A nanobody against the YazB helical face

A leucine on one helix of the target lay where CDR1, CDR2 and the framework of the starting nanobody converged. The target was YazB, an HTH-type transcriptional regulator from Bacillales, and the sequence used may represent a single domain of it. Nothing was measured in the laboratory: every structure and outcome here is a computer prediction.

Target sequence: MEKFDLAPRIRAFRKLKGYTQTELAEKMGVSVSIIGAIERGTRHADAKTLNRIAEVLGLDPDEIGTPGSARKEWNS

Starting nanobody: QVQLAESGGGLVQPGGSLRLSCSASGGFSSLLLVGWYRQAPGKQRELVASILLISGSKTNYADSVKGRFTISRDNVEKRVYLEMNNLKPEDTAVYYCNALTDRGSYWGQGTQVTVSS

Residues are numbered sequentially along each chain, without an antibody numbering scheme. The leucine was target Leu16, whose side chain met binder Leu33, Leu52 and Lys58, while its backbone hydrogen-bonded to binder Ser50 and Asn60. Further along the helix, binder Leu32 and Leu100 covered target Ala12. A separate patch, including binder Leu31, Leu53 and Arg73, held Trp74 near the target's C-terminus. Each variant was made from, and compared with, the best design so far, called the incumbent.

1. K58I replaced a CDR2 lysine that lay against target Leu16 and Leu59 and formed a salt bridge with Glu63. The replacement was predicted to improve binding and became the incumbent. Ile58 touched target Leu16 and Glu63, and binder Ile54 picked up target Arg71. The salt bridge was evidently dispensable, perhaps because a branched hydrocarbon covers Leu16 better than a flexible, charged chain does.

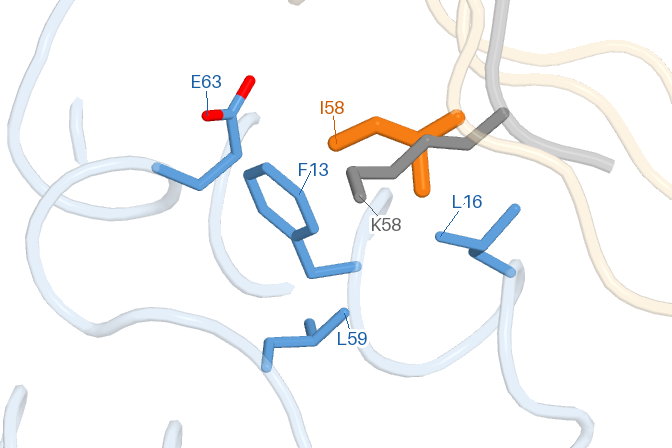
K58I beside target Phe13, Leu16, Leu59 and Glu63, with the old side chain gray, the new one orange and the target's residues blue. The close-ups each come from a single predicted structure, whose polar contacts are dashed; some don't hold up in repeat predictions, and the text doesn't count them.

2. L33V+S105D changed a CDR1 leucine resting on target Lys15 and Leu16, and a CDR3 serine that only grazed Lys15. The pair was expected to enhance affinity, and both replacements were carried forward. Val33 sat against target Ala12 and Lys15, Asp105 formed a salt bridge with Lys15, and binder Asn98 gained a hydrogen bond to the same lysine. Better polar partners for that amine are a plausible explanation, although the valine's share could not be separated.

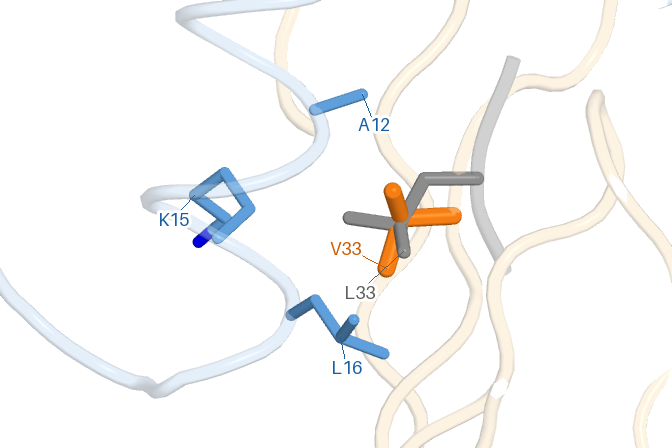
L33V with target Ala12, Lys15 and Leu16.

3. L52T altered the CDR2 leucine that spanned target Ala12, Phe13 and Leu16. This variant underperformed in silico and was dropped. Thr52 still reached Phe13 and Leu16 but no longer Ala12. A shorter side chain bearing a hydroxyl probably covered this nonpolar stretch of helix less well.

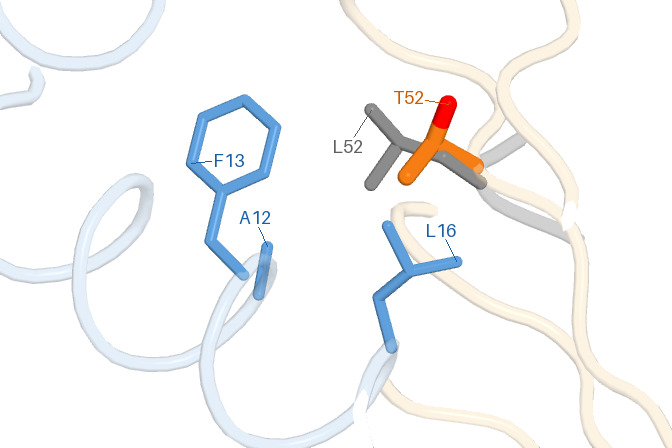
L52T with target Ala12, Phe13 and Leu16.

4. S55W replaced a CDR2 serine that, in the incumbent, merely brushed target Glu73. The variant was expected to be a stronger binder and took over as incumbent. Trp55 lay against target Pro8 and Arg9, while binder Leu52 lost touch with Ala12. An indole offers a broad face to a proline ring and an arginine side chain, which likely accounted for the gain in this pose.

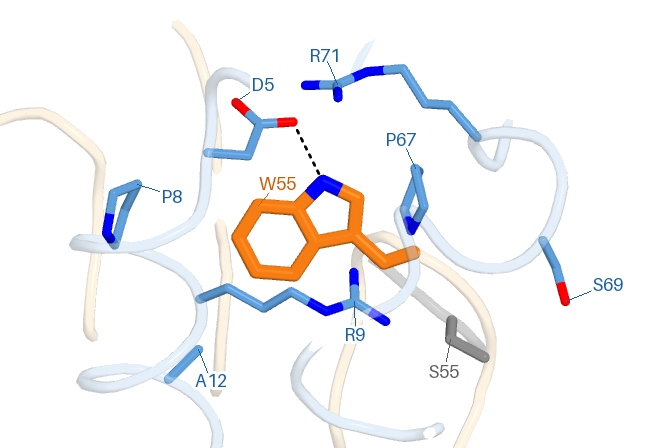
S55W, with the old binder laid onto the new pose, among target residues including Asp5, Pro8, Arg9 and Ala12.

5. I54F put an aromatic ring in place of the CDR2 isoleucine that contacted target Arg71. Predicted binding was essentially unchanged, and the incumbent stayed. Phe54 touched target Ala70 as well as Arg71, but binder Leu32 lost Ala12. The extra contact with the tail may have been worth little, or been offset by the loss on the helix.

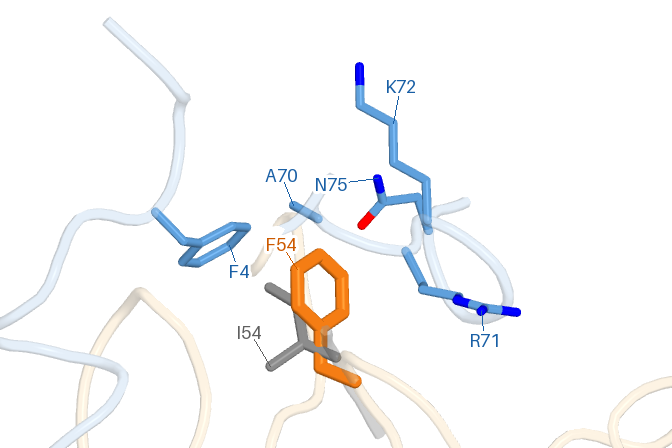
I54F with target Phe4, Ala70, Arg71, Lys72 and Asn75.

6. I51F+N98W changed a CDR2 isoleucine with only marginal contact to target Leu16, and the CDR3 asparagine that hydrogen-bonded to target Lys15. The combination was predicted to impair binding severely and was discarded. No reliable arrangement of the complex emerged, so there were no new contacts to interpret. Tryptophan may have crowded Lys15 while removing its partner, or phenylalanine may have disturbed the nanobody's own packing.

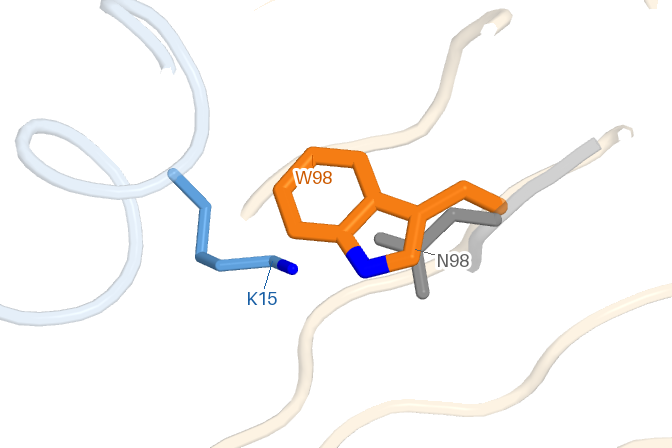
N98W near target Lys15, with the variant laid onto the earlier design's pose.

7. I54M offered a flexible side chain in place of the isoleucine lying against target Arg71. It was predicted to be harmless but brought no advantage, so Ile54 remained. Met54 made only glancing contact with target Asn75, and binder Leu32 again lost Ala12. With three different side chains faring alike, position 54 seemed to contribute little while it faced the tail.

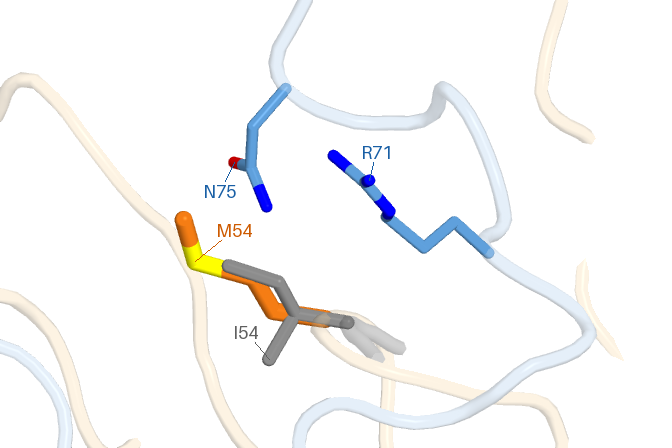
I54M with target Arg71 and Asn75.

8. L31P+I58G involved CDR1 Leu31, which touched target Trp74 and hydrogen-bonded through its backbone to Asn75, and CDR2 Ile58, which by then contacted target Phe13 and Leu16. The pair was expected to reduce affinity and was not kept. Pro31 retained Trp74 but lost the hydrogen bond, Gly58 scarcely reached Leu16, and binder Leu32 lost Ala12. Proline has no backbone NH to donate and glycine no side chain to bury, so either could have been responsible.

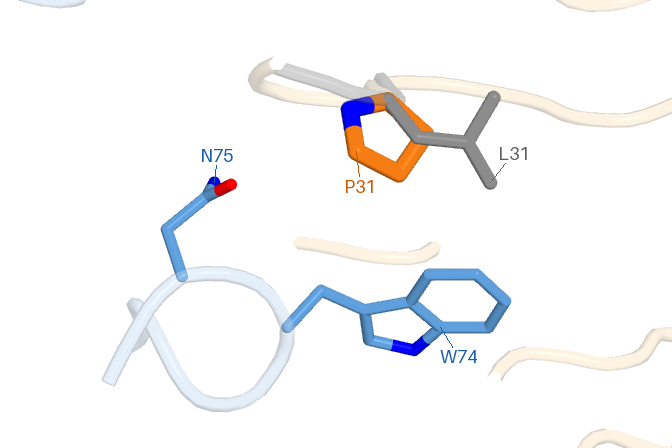
L31P with target Trp74 and Asn75.

9. S30N+T101D changed a CDR1 serine that skimmed target Arg71 and Asn75, and a CDR3 threonine with no lasting target contact. The result was expected to be a weaker binder, leaving the incumbent in place. Neither new side chain engaged the target steadily, and binder Leu31 lost its backbone hydrogen bond to Asn75. An indirect effect on loop shape is possible, but the contacts explain little more.

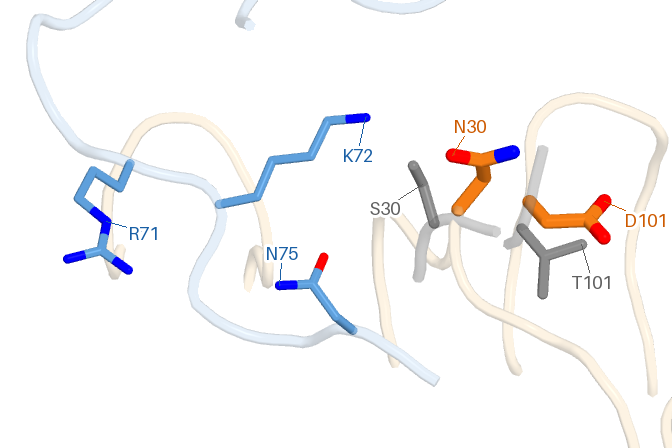
S30N+T101D with target Arg71, Lys72 and Asn75.

10. L31F+W55S enlarged the binder leucine beside target Trp74 and Asn75, and returned the tryptophan lying against target Pro8 and Arg9 to serine. Together they were predicted to be harmful and were set aside. Phe31 preserved the leucine's interactions, whereas Ser55 only brushed target Arg9, Gly68 and Ala70; binder Ile54 gained contact with Arg9. Losing the indole would fit variant 4, though the phenylalanine may also have contributed.

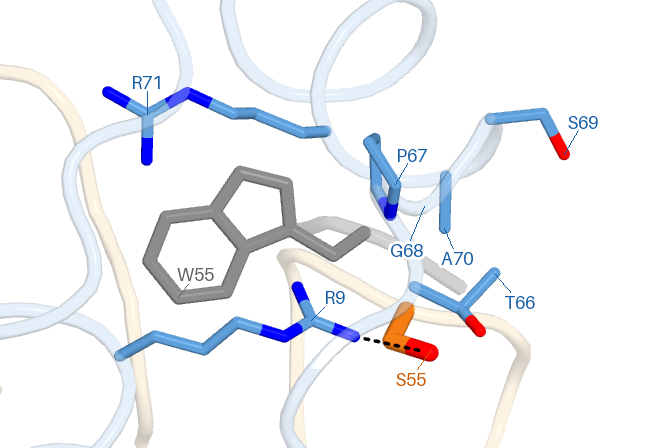
W55S among target residues including Arg9, Gly68, Ala70 and Arg71.

11. S29D+I54F+W55G+D102E touched all three CDRs. Beforehand, binder Ser29 grazed target Asn75, Ile54 contacted Arg71, Trp55 lay against Pro8 and Arg9, and Asp102 had no steady partner. The variant outperformed the incumbent in silico, and all four replacements were carried forward. The pose shifted toward the target's N-terminus. Phe54 now nestled among target Phe4, Arg9, Ala12 and Phe13, while Gly55 made no lasting contact. The backbone of Asp29 hydrogen-bonded to target Lys3, and Glu102 lay against Phe4 and Pro8 despite the nearby like charge of Asp5. Binder Leu32 gained Phe4, Val33 gained Leu16 and Leu52 recovered Ala12, while Leu31 gave up its bond to Asn75. Since I54F alone had been neutral, removing the bulky neighbour at 55 may have let the ring reach the helix, but no single replacement can be credited.

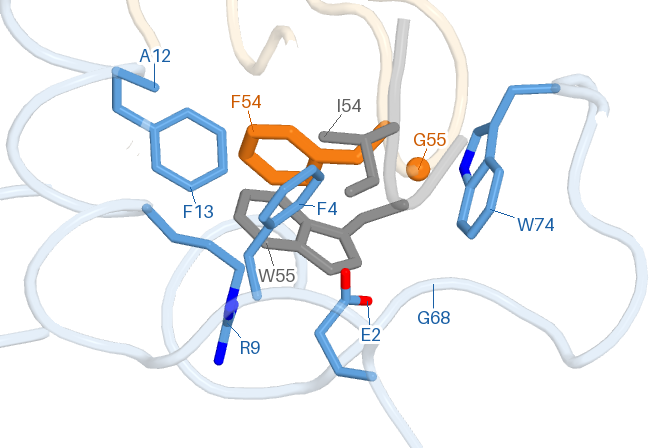
I54F+W55G among target residues including Phe4, Arg9, Ala12 and Phe13.

12. L31F was now tested alone, at a CDR1 leucine that only lightly touched target Phe4. It was predicted to impair binding, and the leucine was retained. Phe31 made the backbone hydrogen bond to target Asn75, and binder Leu53, Arg73 and Lys78 re-engaged Trp74. Meanwhile binder Asp29 lost Lys3, Val33 lost Leu16 and Leu52 lost Ala12. The variant seemed to trade contacts on the helix and N-terminus for less valuable ones on the tail.

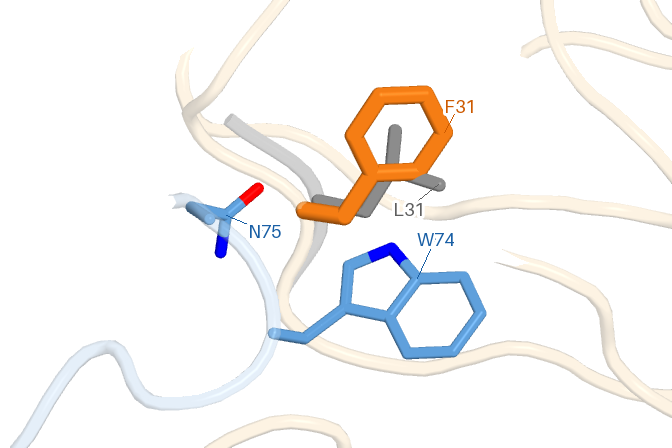
L31F with target Trp74 and Asn75.

13. L32D+S50G+L52A+L100F changed four binder residues facing the helix. Leu32 had contacted target Phe4, Pro8, Arg9 and Ala12; Ser50 had touched Leu16 and hydrogen-bonded to its backbone; Leu52 had spanned Ala12, Phe13 and Leu16; and Leu100 had covered Arg11, Ala12 and Lys15. The variant was expected to be a far weaker binder and was rejected. In a shifted pose, Asp32, Gly50 and Ala52 made only faint contacts, and Phe100 kept just Lys15. Binder Phe54 and Glu102 lost Phe4, and Asp29 lost Lys3. Stripping away so much nonpolar cover, along with a hydrogen bond, probably undid the interface, though the individual costs are unknown.

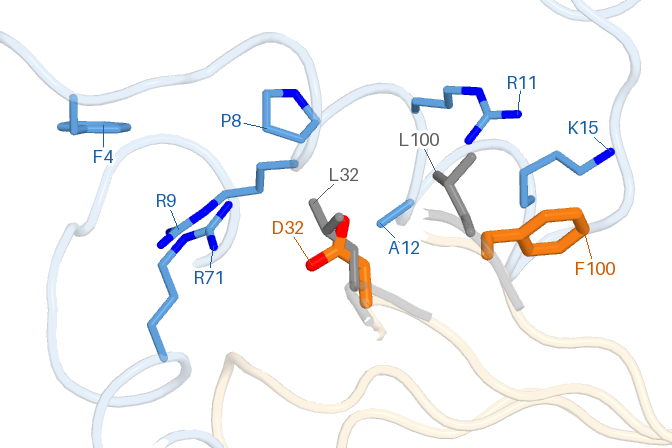
L32D+L100F among target residues including Phe4, Pro8, Arg11, Ala12 and Lys15.

14. D29L+L52W+L53M+L100Q replaced the binder aspartate whose backbone bonded to target Lys3, the two leucines flanking target Ala12, and Leu53, which had no steady contact. This set was expected to reduce affinity sharply and went no further. The complex could not be modelled with confidence. Tryptophan may have been too large for position 52 and glutamine too polar for position 100, but neither idea was tested separately.

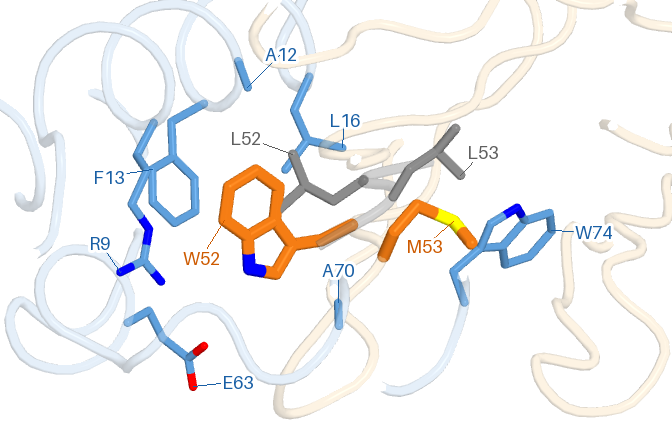
L52W+L53M among target residues including Ala12, Phe13, Leu16 and Trp74.

15. D29Y+L32F+L53Y+I58L changed binder Asp29, bonded to target Lys3; Leu32, set among Phe4, Pro8, Arg9 and Ala12; the unengaged Leu53; and Ile58, against Leu16 and Glu63. The variant underperformed by a wide margin in silico, so the incumbent stood. The pose moved, neither tyrosine found a steady partner, Phe32 kept only Pro8, and Leu58 only Leu16. Binder Leu52 lost Ala12, and Glu102 drew away from Phe4 and Asp5. A rigid ring at 32 may have fitted poorly where leucine had nested, although the other replacements could share the blame.

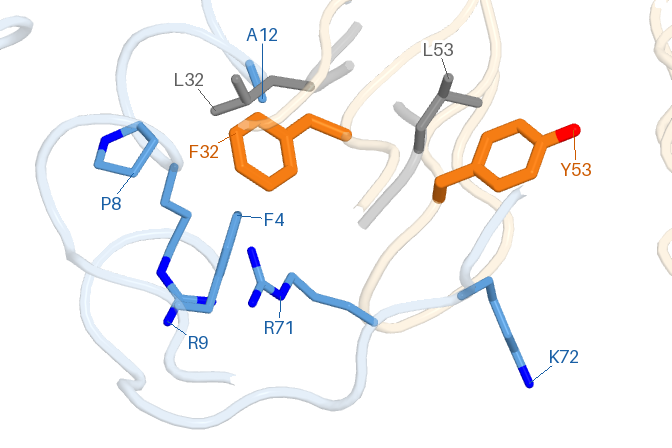
L32F+L53Y among target residues including Phe4, Pro8, Arg9 and Ala12.

16. S57G removed the side chain of a CDR2 serine that had no persistent target contact. The replacement was predicted to be neutral and was not adopted. Gly57 likewise stayed clear of the target, consistent with a position outside the interface.

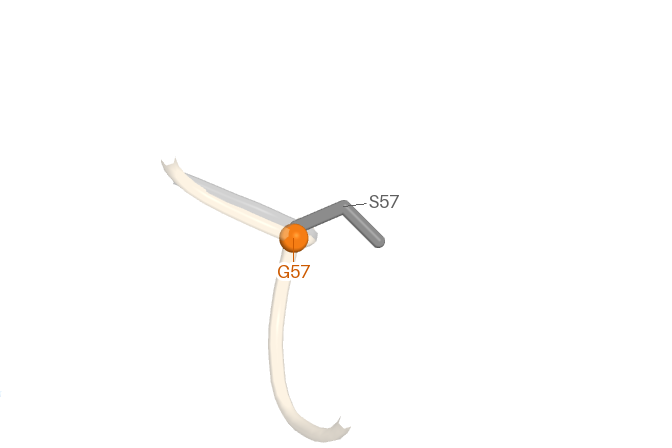
S57G, with no target residue close enough to be drawn.

The best design overall was variant 11, which differed from the start by S29D+L33V+I54F+S55G+K58I+D102E+S105D. It was predicted to bind far better than the starting nanobody, and its interface was modelled with confidence.

Final nanobody: QVQLAESGGGLVQPGGSLRLSCSASGGFDSLLVVGWYRQAPGKQRELVASILLFGGSITNYADSVKGRFTISRDNVEKRVYLEMNNLKPEDTAVYYCNALTERGDYWGQGTQVTVSS

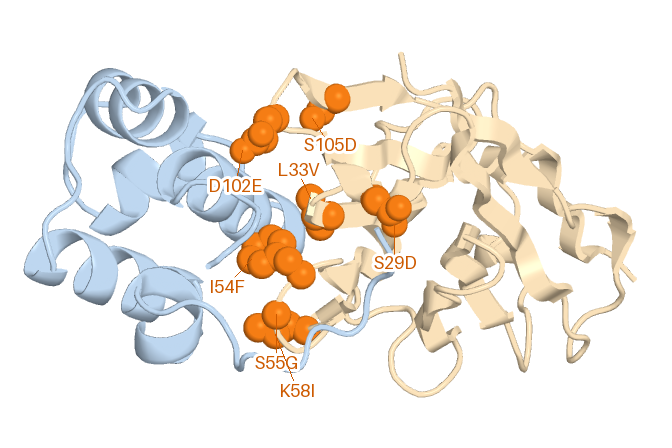
The whole final complex, with the target pale blue, the binder pale orange and the side chains that differ from the start as orange spheres.

Taken together, the predictions favor a binder that covers the target's nonpolar strip of Phe4, Pro8, Ala12, Phe13 and Leu16, even at the expense of contacts with Trp74 and Asn75. They favor medium-sized aliphatic side chains there: leucine at binder positions 32, 52 and 100, valine at 33 and isoleucine at 58. Phenylalanine at 54 was favored in the pose where it reached Phe4 and Phe13, with glycine at 55, Asp29 and Glu102 alongside it. At the polar edge, the favored design paired target Lys15 with binder Asn98 and Asp105, and the Leu16 backbone with binder Ser50 and Asn60.

The predictions argue against shrinking Leu52 or putting phenylalanine at 31. On the weaker evidence of combined replacements, they also disfavor charged, polar or aromatic substitutes for the central leucines, glycine at 50 or 58, and a bulky residue at 98.